Q: What is the target, and where does the binder sit on it?

A: It is an RloB domain-containing protein from Bacteroidota, possibly just one domain of it. The site combines helices, strands and loops, with hydrophobic side chains among many charged ones.

Q: Here is the target sequence: MGRERVEFLRESNSVNKEKIFVLAFEGNATEEKYFQSFKDSVKFNDEQVFLKLLTRHKKDTKSAPNHVFAKLKREAKDEYTFGKDDELWMIIDTDKWQNIPKIAEDCVKENNMFMAVSNPCFEFWLLLHIKNITEYSPDEQKEIFANSKLSKHGKTYVERKLTEILGSYNKTNPLPNRFLGGLKLAIDQAKKLDNGEEPFPSQLGSHVYKLIEKIKSPND

And here is the starting binder, a nanobody: QLQLVESGGGLVQAGGSLRLSCTASGRGFAMGWFRQGPGKEREFVARIFTSSGSTYYADSVKGRFTISRDNAKNTLYLQMNSLKSEDTAVYYCAAMRGNDYDNKNRYNSWGKGTRVTVSS

The predicted pose of the binder on its target:
Amino acid sequence: MGRERVEFLRESNSVNKEKIFVLAFEGNATEEKYFQSFKDSVKFNDEQVFLKLLTRHKKDTKSAPNHVFAKLKREAKDEYTFGKDDELWMIIDTDKWQNIPKIAEDCVKENNMFMAVSNPCFEFWLLLHIKNITEYSPDEQKEIFANSKLSKHGKTYVERKLTEILGSYNKTNPLPNRFLGGLKLAIDQAKKLDNGEEPFPSQLGSHVYKLIEKIKSPND
Amino acid sequence: QLQLVESGGGLVQAGGSLRLSCTASGRGFAMGWFRQGPGKEREFVARIFTSSGSTYYADSVKGRFTISRDNAKNTLYLQMNSLKSEDTAVYYCAAMRGNDYDNKNRYNSWGKGTRVTVSS
């Protein structure tokens, strides 16, 4: 099953696809559903890019970044049709993991492995689609960065901001099509937040835009 | 981008030693040395990660070359021992400040290079 799926990445091309991107997620549904909706949208460069999303199985009990890293490395080693110029990406939140700097170093050791880190979390990348971050005061931006739960019901500060704007937000059913219309806004904001000097954002930011720019349709 | 200036290149006999230096205008996530021999592609030599201090070497230089960094002087070193004629190259200091996803070796700051010639 797994070998057959990877081998078909090269064989299923009805157009000249130049590059394969394989994405792995740290184990929540939000990121995977977002990229699936993106892949199904007109925003995706389906003529030149093949995008493979590594699905988390219910029996997978590990979600730490080094387990995601190991999963990506194994996929690359096991697939003789998987070219060395193809890109392997981990989608990671900073607010959940302490060893992101070590994972950044490990990615450098692998020529085609990358990470798209969001600080504090992927929901901040979603927020950038629908709200200009500069509309928040410096104190509000500190609360976004801290992203604390303010009640025992478990919603984080960023999730509450999404709810305020959208009327509802559920991390297990985020309804990603609501965000894709604002993709350009998200990219532009994430670029402005990126100082260009770090392998991942140590302040509010998201490097997901760097991945998106490689896989989106040419500027429309 | 960092400004990087190499020094310490020159002529040396086989079996000899040489130390290269690279002064930097700031810190990168990683710093390293590359080299380009006559008619050859530029190749990786050594890397040091700035925060962890972890090092990595190309197989061709492992055991003979040592990369190190002086944090106070913002200076990167390459100690080259037991030099061979195939070590003849222009040596480049390089740094990673962020991730350069369009550059396959990820280094986005480069020095102008210093020439090392190993005579037989």

How do they meet?

A: With residues numbered sequentially along each chain, not by an antibody scheme, binder Phe29, Arg47, Phe49 and Met96 lie against the target helix bearing Ala104, Glu105 and Val108. The binder loop from Arg97 to Arg106 reaches the neighboring surface. All structures and binding outcomes here are computational estimates, and none has been measured.

Q: What does Arg106→Ser do to the binder?

A: Binder Arg106 hydrogen-bonds to the target backbone at Cys107, Glu110, Asn111 and Met113, and rests against Val108 and Phe114. The mutation is strongly disfavored by the calculation and is dropped. No reliable binding arrangement emerges, probably because serine is too short to reach that backbone.

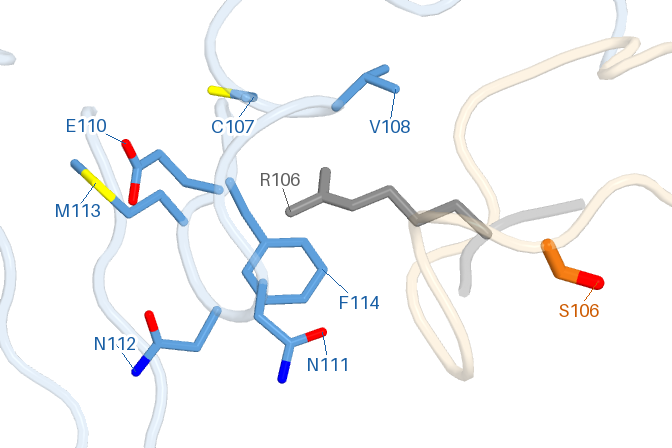
Arg106→Ser, with the old side chain gray, the new one orange, and target residues including Cys107, Glu110 and Met113 blue. The close-ups each come from a single predicted structure, whose polar contacts are dashed; the description keeps to bonds found in a majority of the models.

Q: And Phe29→Tyr?

A: Binder Phe29 touches target Ala104, Glu105 and Pro199. This design ranks lower than the start, so phenylalanine stays. Tyrosine keeps the Ala104 and Pro199 contacts and hydrogen-bonds to the Glu105 backbone, which may not repay the cost of taking its hydroxyl out of water.

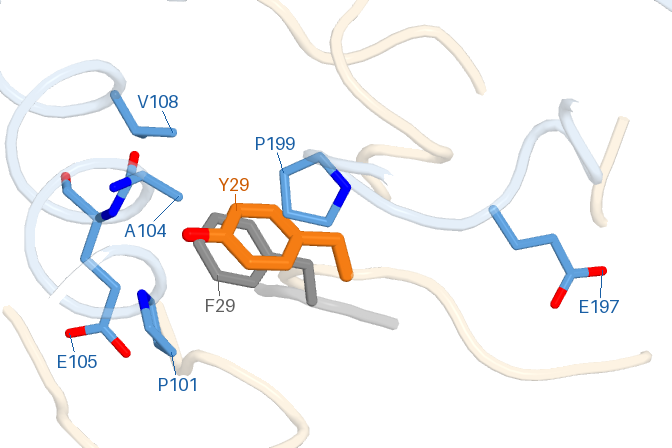
Phe29→Tyr beside target Ala104, Glu105 and Pro199.

Q: What about Tyr56→Asp?

A: Binder Tyr56 has no lasting contact with the target. The mutation is predicted to boost binding, giving a new best design so far. Aspartate lies against target Lys109, which binder Phe49 now touches too. A negative charge plausibly suits that lysine, although no salt bridge appears.

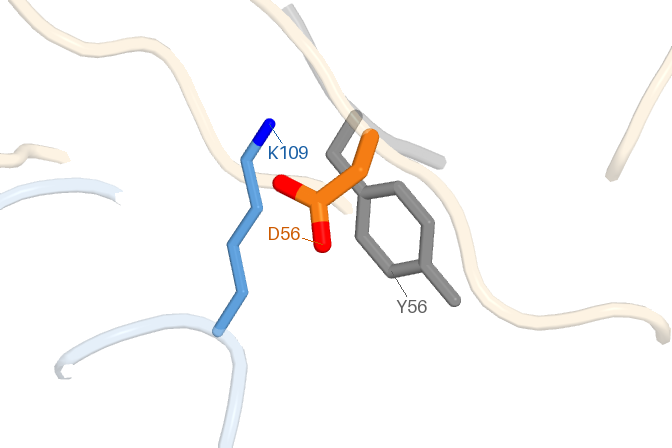
Tyr56→Asp beside target Lys109.

Q: With Asp56 kept, how does Ser54→Asn fare?

A: Binder Ser54 only grazes target Glu105 and Lys109. The ranking is essentially unchanged, and the mutation is set aside. Asparagine hydrogen-bonds to Glu105, perhaps merely replacing a bond to water.

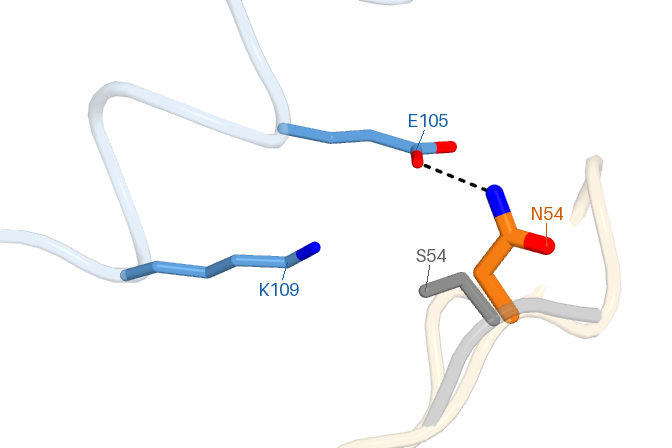
Ser54→Asn near target Glu105 and Lys109.

Q: And Asn103→Ser?

A: Binder Asn103 brushes target Phe114. The modelled interaction stays about the same, so asparagine remains. Serine makes no consistent contact, and there seems to be little to lose here.

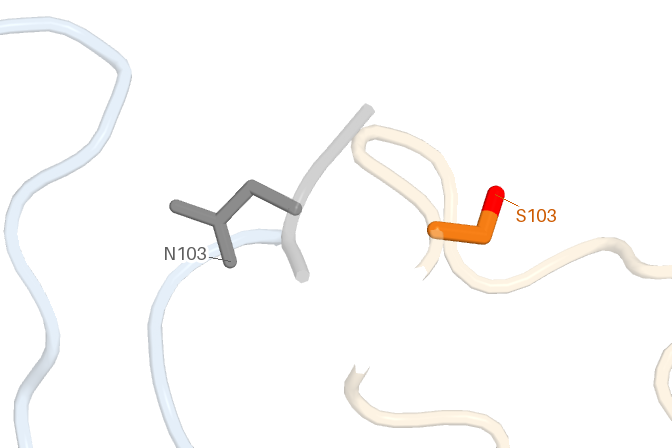
Asn103→Ser, with the old binder laid onto the new pose and no target residue close enough to draw.

Q: What if they are combined as Ser54→Asn/Asn103→Ser?

A: The original residues only skim target Glu105, Lys109 and Phe114. The pair ranks about level with the best design so far and is not adopted. Binder Asn54 again bonds to target Glu105 while binder Ser103 sits free, just as each does alone.

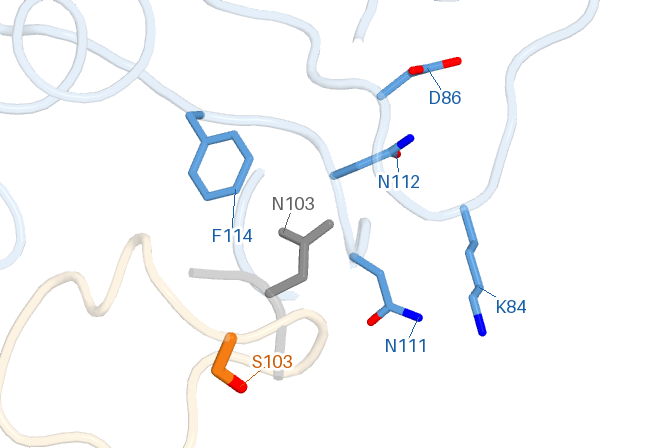
Asn103→Ser in the double mutant, near target Lys84, Asn111 and Phe114.

Q: What happens with Ala30→Val/Asp56→Tyr?

A: Binder Ala30 has no stable contact, and Asp56 touches target Lys109. The modelled interaction gets much weaker, so neither mutation is kept. Binder Val30 reaches target Val108, and Tyr56 both touches and hydrogen-bonds to target Lys109, so the contacts don't explain the drop. Giving up aspartate's charge may contribute, but valine's share is unclear.

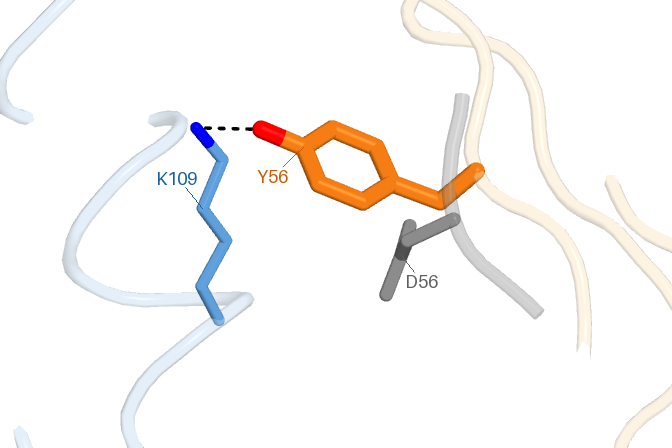
Asp56→Tyr beside target Lys109.

Q: How about Phe49→Arg/Arg97→Asn?

A: Binder Phe49 lies across target Glu105, Val108 and Lys109, while binder Arg97 forms a salt bridge with target Glu197. The pair is expected to hurt badly and is discarded. The binder can no longer be placed with confidence. Arginine may fit poorly beside the target's valine and lysine, but this design cannot separate that from losing the salt bridge.

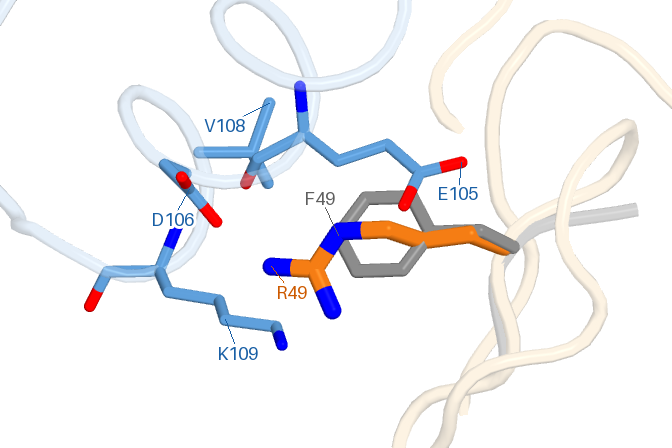
Phe49→Arg laid onto the earlier design's pose, near target Glu105, Val108 and Lys109.

Q: And Arg97→Asn/Tyr101→Leu?

A: Binder Arg97 pairs with target Glu197. Binder Tyr101 touches target Trp89, Phe114, Lys210 and Lys214, with hydrogen bonds to the Met115 backbone and, through its own backbone, to Lys214. The calculation shows no clear preference, so the best design so far stands. Binder Asn97 loses contact, Leu101 settles on target Ala104, Val108 and Pro199, and binder Asn99 gains a hydrogen bond to target Lys210. These gains may offset the losses, and the salt bridge looks dispensable.

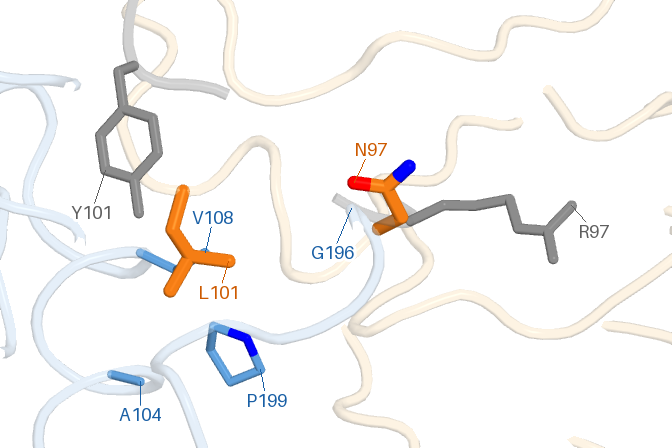
Arg97→Asn/Tyr101→Leu, with the old binder laid onto the new pose, near target Ala104, Val108, Gly196 and Pro199.

Q: How does Arg106→Tyr compare?

A: In the best design so far, binder Arg106 rests on target Val108 and Phe114 and hydrogen-bonds to the Met113 backbone. The mutation is predicted to diminish binding, so arginine stays. Tyrosine keeps those contacts and adds target Asn111, while binder Asn99 now leans on target Lys210. The contacts alone don't account for the loss, though arginine's positive charge may suit the nearby backbone oxygens better than a hydroxyl does.

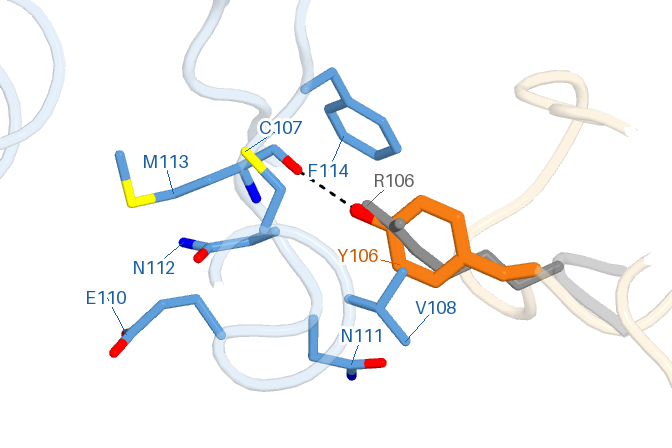
Arg106→Tyr near target Val108, Asn111, Met113 and Phe114.

Q: What does Ser54→Asn/Asp102→Phe do?

A: Binder Ser54 grazes target Glu105 and Lys109, and binder Asp102 scarcely reaches target Lys214. This design ranks higher, and both mutations carry forward. Asn54 bonds to target Glu105. Phe102 nestles against target Trp89, Pro199, His207 and Lys210, and its backbone bonds to Lys214. Binder Tyr101 shifts toward target Cys107 and Val108, while binder Arg97 loses its salt bridge and Phe49 its contact with target Lys109. Since Asn54 alone changes little, the likely source of the gain is the new ring covering a largely nonpolar patch.

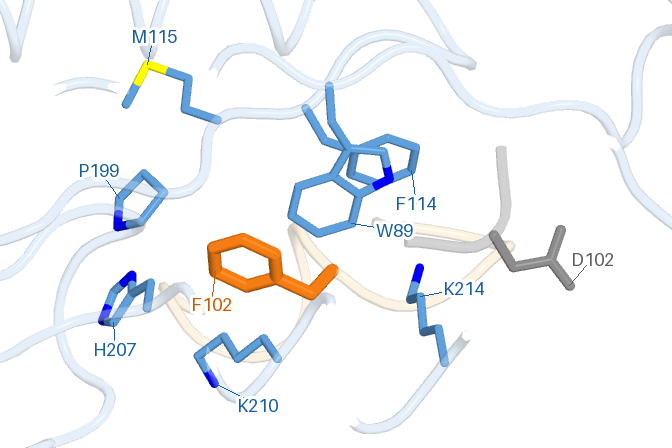
Asp102→Phe, with the old binder laid onto the new pose, near target Trp89, Pro199, His207 and Lys210.

Q: From there, what about Phe49→Asn/Tyr101→Leu?

A: Binder Phe49 covers target Glu105 and Val108. Binder Tyr101 now touches target Cys107, Val108, Phe114 and Pro199 and bonds to the backbone of Met113 and Met115. The pair ranks far lower and is dropped. Asn49 loses target Val108, and Leu101 loses target Phe114 and both hydrogen bonds, although binder Arg97 regains its salt bridge. Removing two rings probably leaves nonpolar surface uncovered, but either mutation could be responsible.

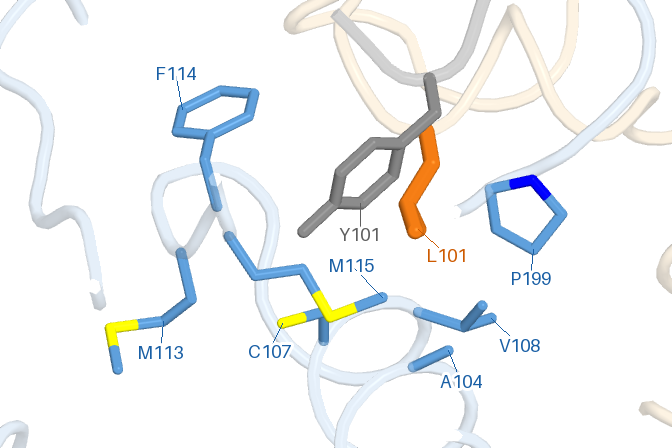
Tyr101→Leu near target Cys107, Val108, Phe114 and Pro199.

Q: And Tyr101→Phe?

A: Binder Tyr101 has its ring among target Cys107, Val108, Phe114 and Pro199, with those same two bonds to the target backbone. The mutation is favored by the calculation and becomes part of the best design so far. Phenylalanine gives up the bonds but keeps the ring contacts and also presses against target Ala104 and Met115. This pocket seems to reward a snug nonpolar fit more than a buried hydroxyl.

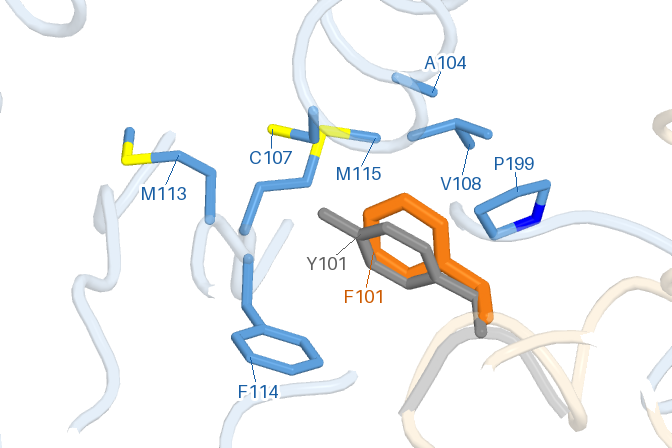
Tyr101→Phe among target Ala104, Val108, Phe114, Met115 and Pro199.

Q: What happens with Arg106→Phe?

A: Binder Arg106 now bonds to the target backbone at Cys107 and Met113 and touches Val108 and Phe114. The modelled interaction gets far weaker, and arginine is retained. Phenylalanine makes no lasting contact, and binder Phe101 loses touch with target Phe114. Together with serine and tyrosine, this suggests that the position needs both reach and hydrogen-bond donors.

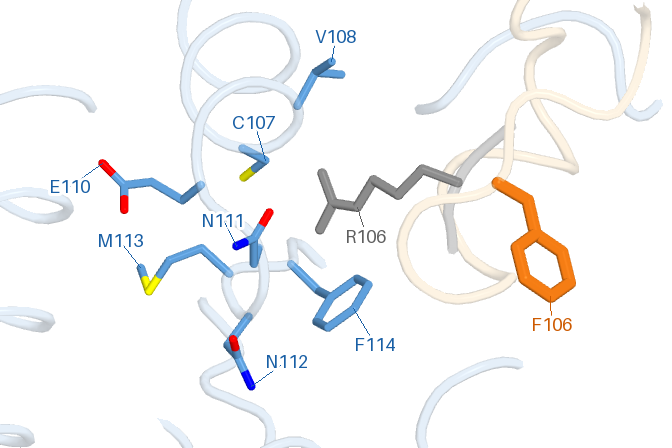
Arg106→Phe near target Cys107, Val108, Met113 and Phe114.

Q: What does Phe49→Asn do alone?

A: Binder Phe49 once more spans target Glu105, Val108 and Lys109. The mutation is predicted to diminish binding sharply and is not kept. Asparagine touches only Glu105, and a regained bond from binder Arg106 to the target Glu110 backbone does not compensate. The ring's cover over target Val108 probably matters, which could also explain much of the drop in both earlier pairs that replace it.

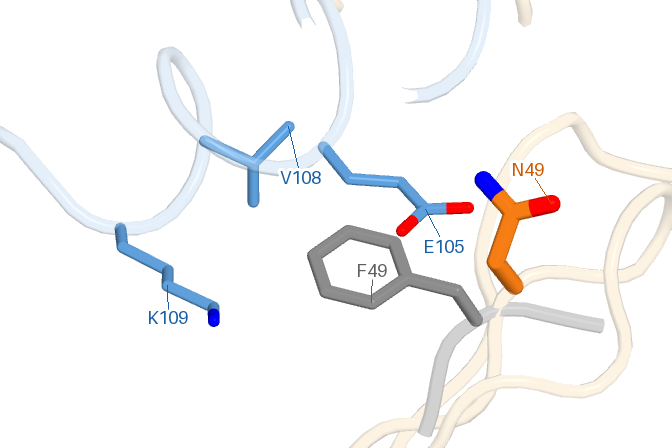
Phe49→Asn beside target Glu105, Val108 and Lys109.

Q: And Phe49→Gly/Asp56→Glu?

A: Binder Phe49 lies on that same stretch of helix, while Asp56 now only brushes target Lys109. This pair is strongly disfavored by the calculation and is discarded. Gly49 hardly reaches target Glu105, Glu56 still just skims target Lys109, the binder shifts, and its Phe101 loses target Ala104. The missing ring is the likelier cause, though glutamate's effect is not isolated.

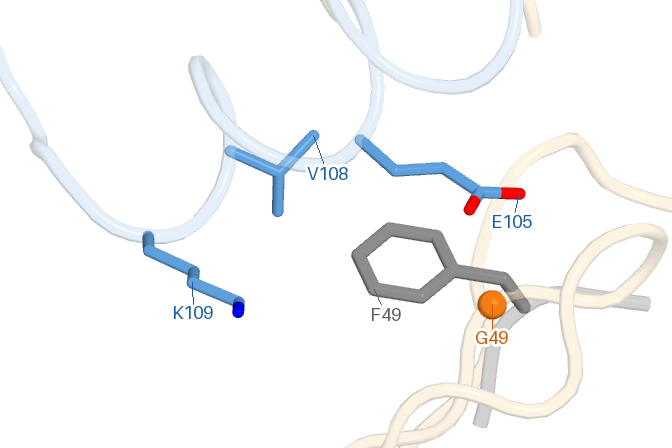
Phe49→Gly beside target Glu105, Val108 and Lys109.

Q: Which design ranks highest overall?

A: The one carrying Ser54→Asn/Tyr56→Asp/Tyr101→Phe/Asp102→Phe. It ranks far above the start, and its interface is predicted with confidence. Its sequence is: QLQLVESGGGLVQAGGSLRLSCTASGRGFAMGWFRQGPGKEREFVARIFTSSGNTDYADSVKGRFTISRDNAKNTLYLQMNSLKSEDTAVYYCAAMRGNDFFNKNRYNSWGKGTRVTVSS

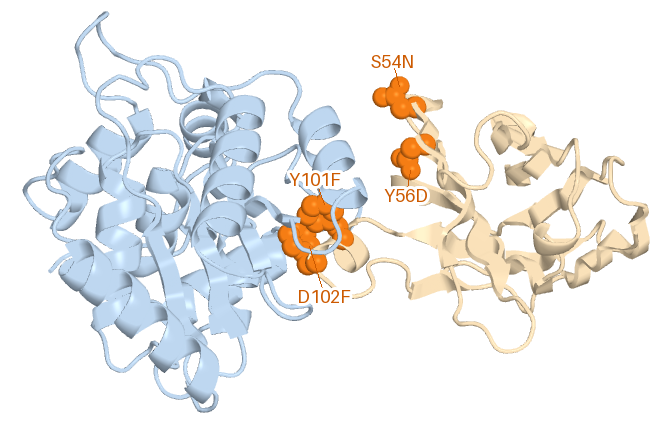
The final complex, with the target pale blue, the binder pale orange, and side chains that differ from the start as orange spheres.

Q: So what does this target want from a binder?

A: The predictions favor nonpolar rings on the surface around target Val108 and Pro199. Binder Phe29 and Phe49 cover the helix, Phe101 fills the pocket beside target Phe114 and Met115, and Phe102 reaches target Trp89 and His207. They also favor arginine at binder position 106, a long hydrogen-bond donor to the target backbone, and aspartate over tyrosine at 56, near target Lys109. The mutations at binder positions 54 and 103 matter little on their own, and the Arg97 salt bridge appears optional.

The calculation argues against replacing binder Phe49 or Arg106, and against a ring hydroxyl at 29 or 101. At this site, an extra hydrogen bond is not enough by itself to improve predicted binding.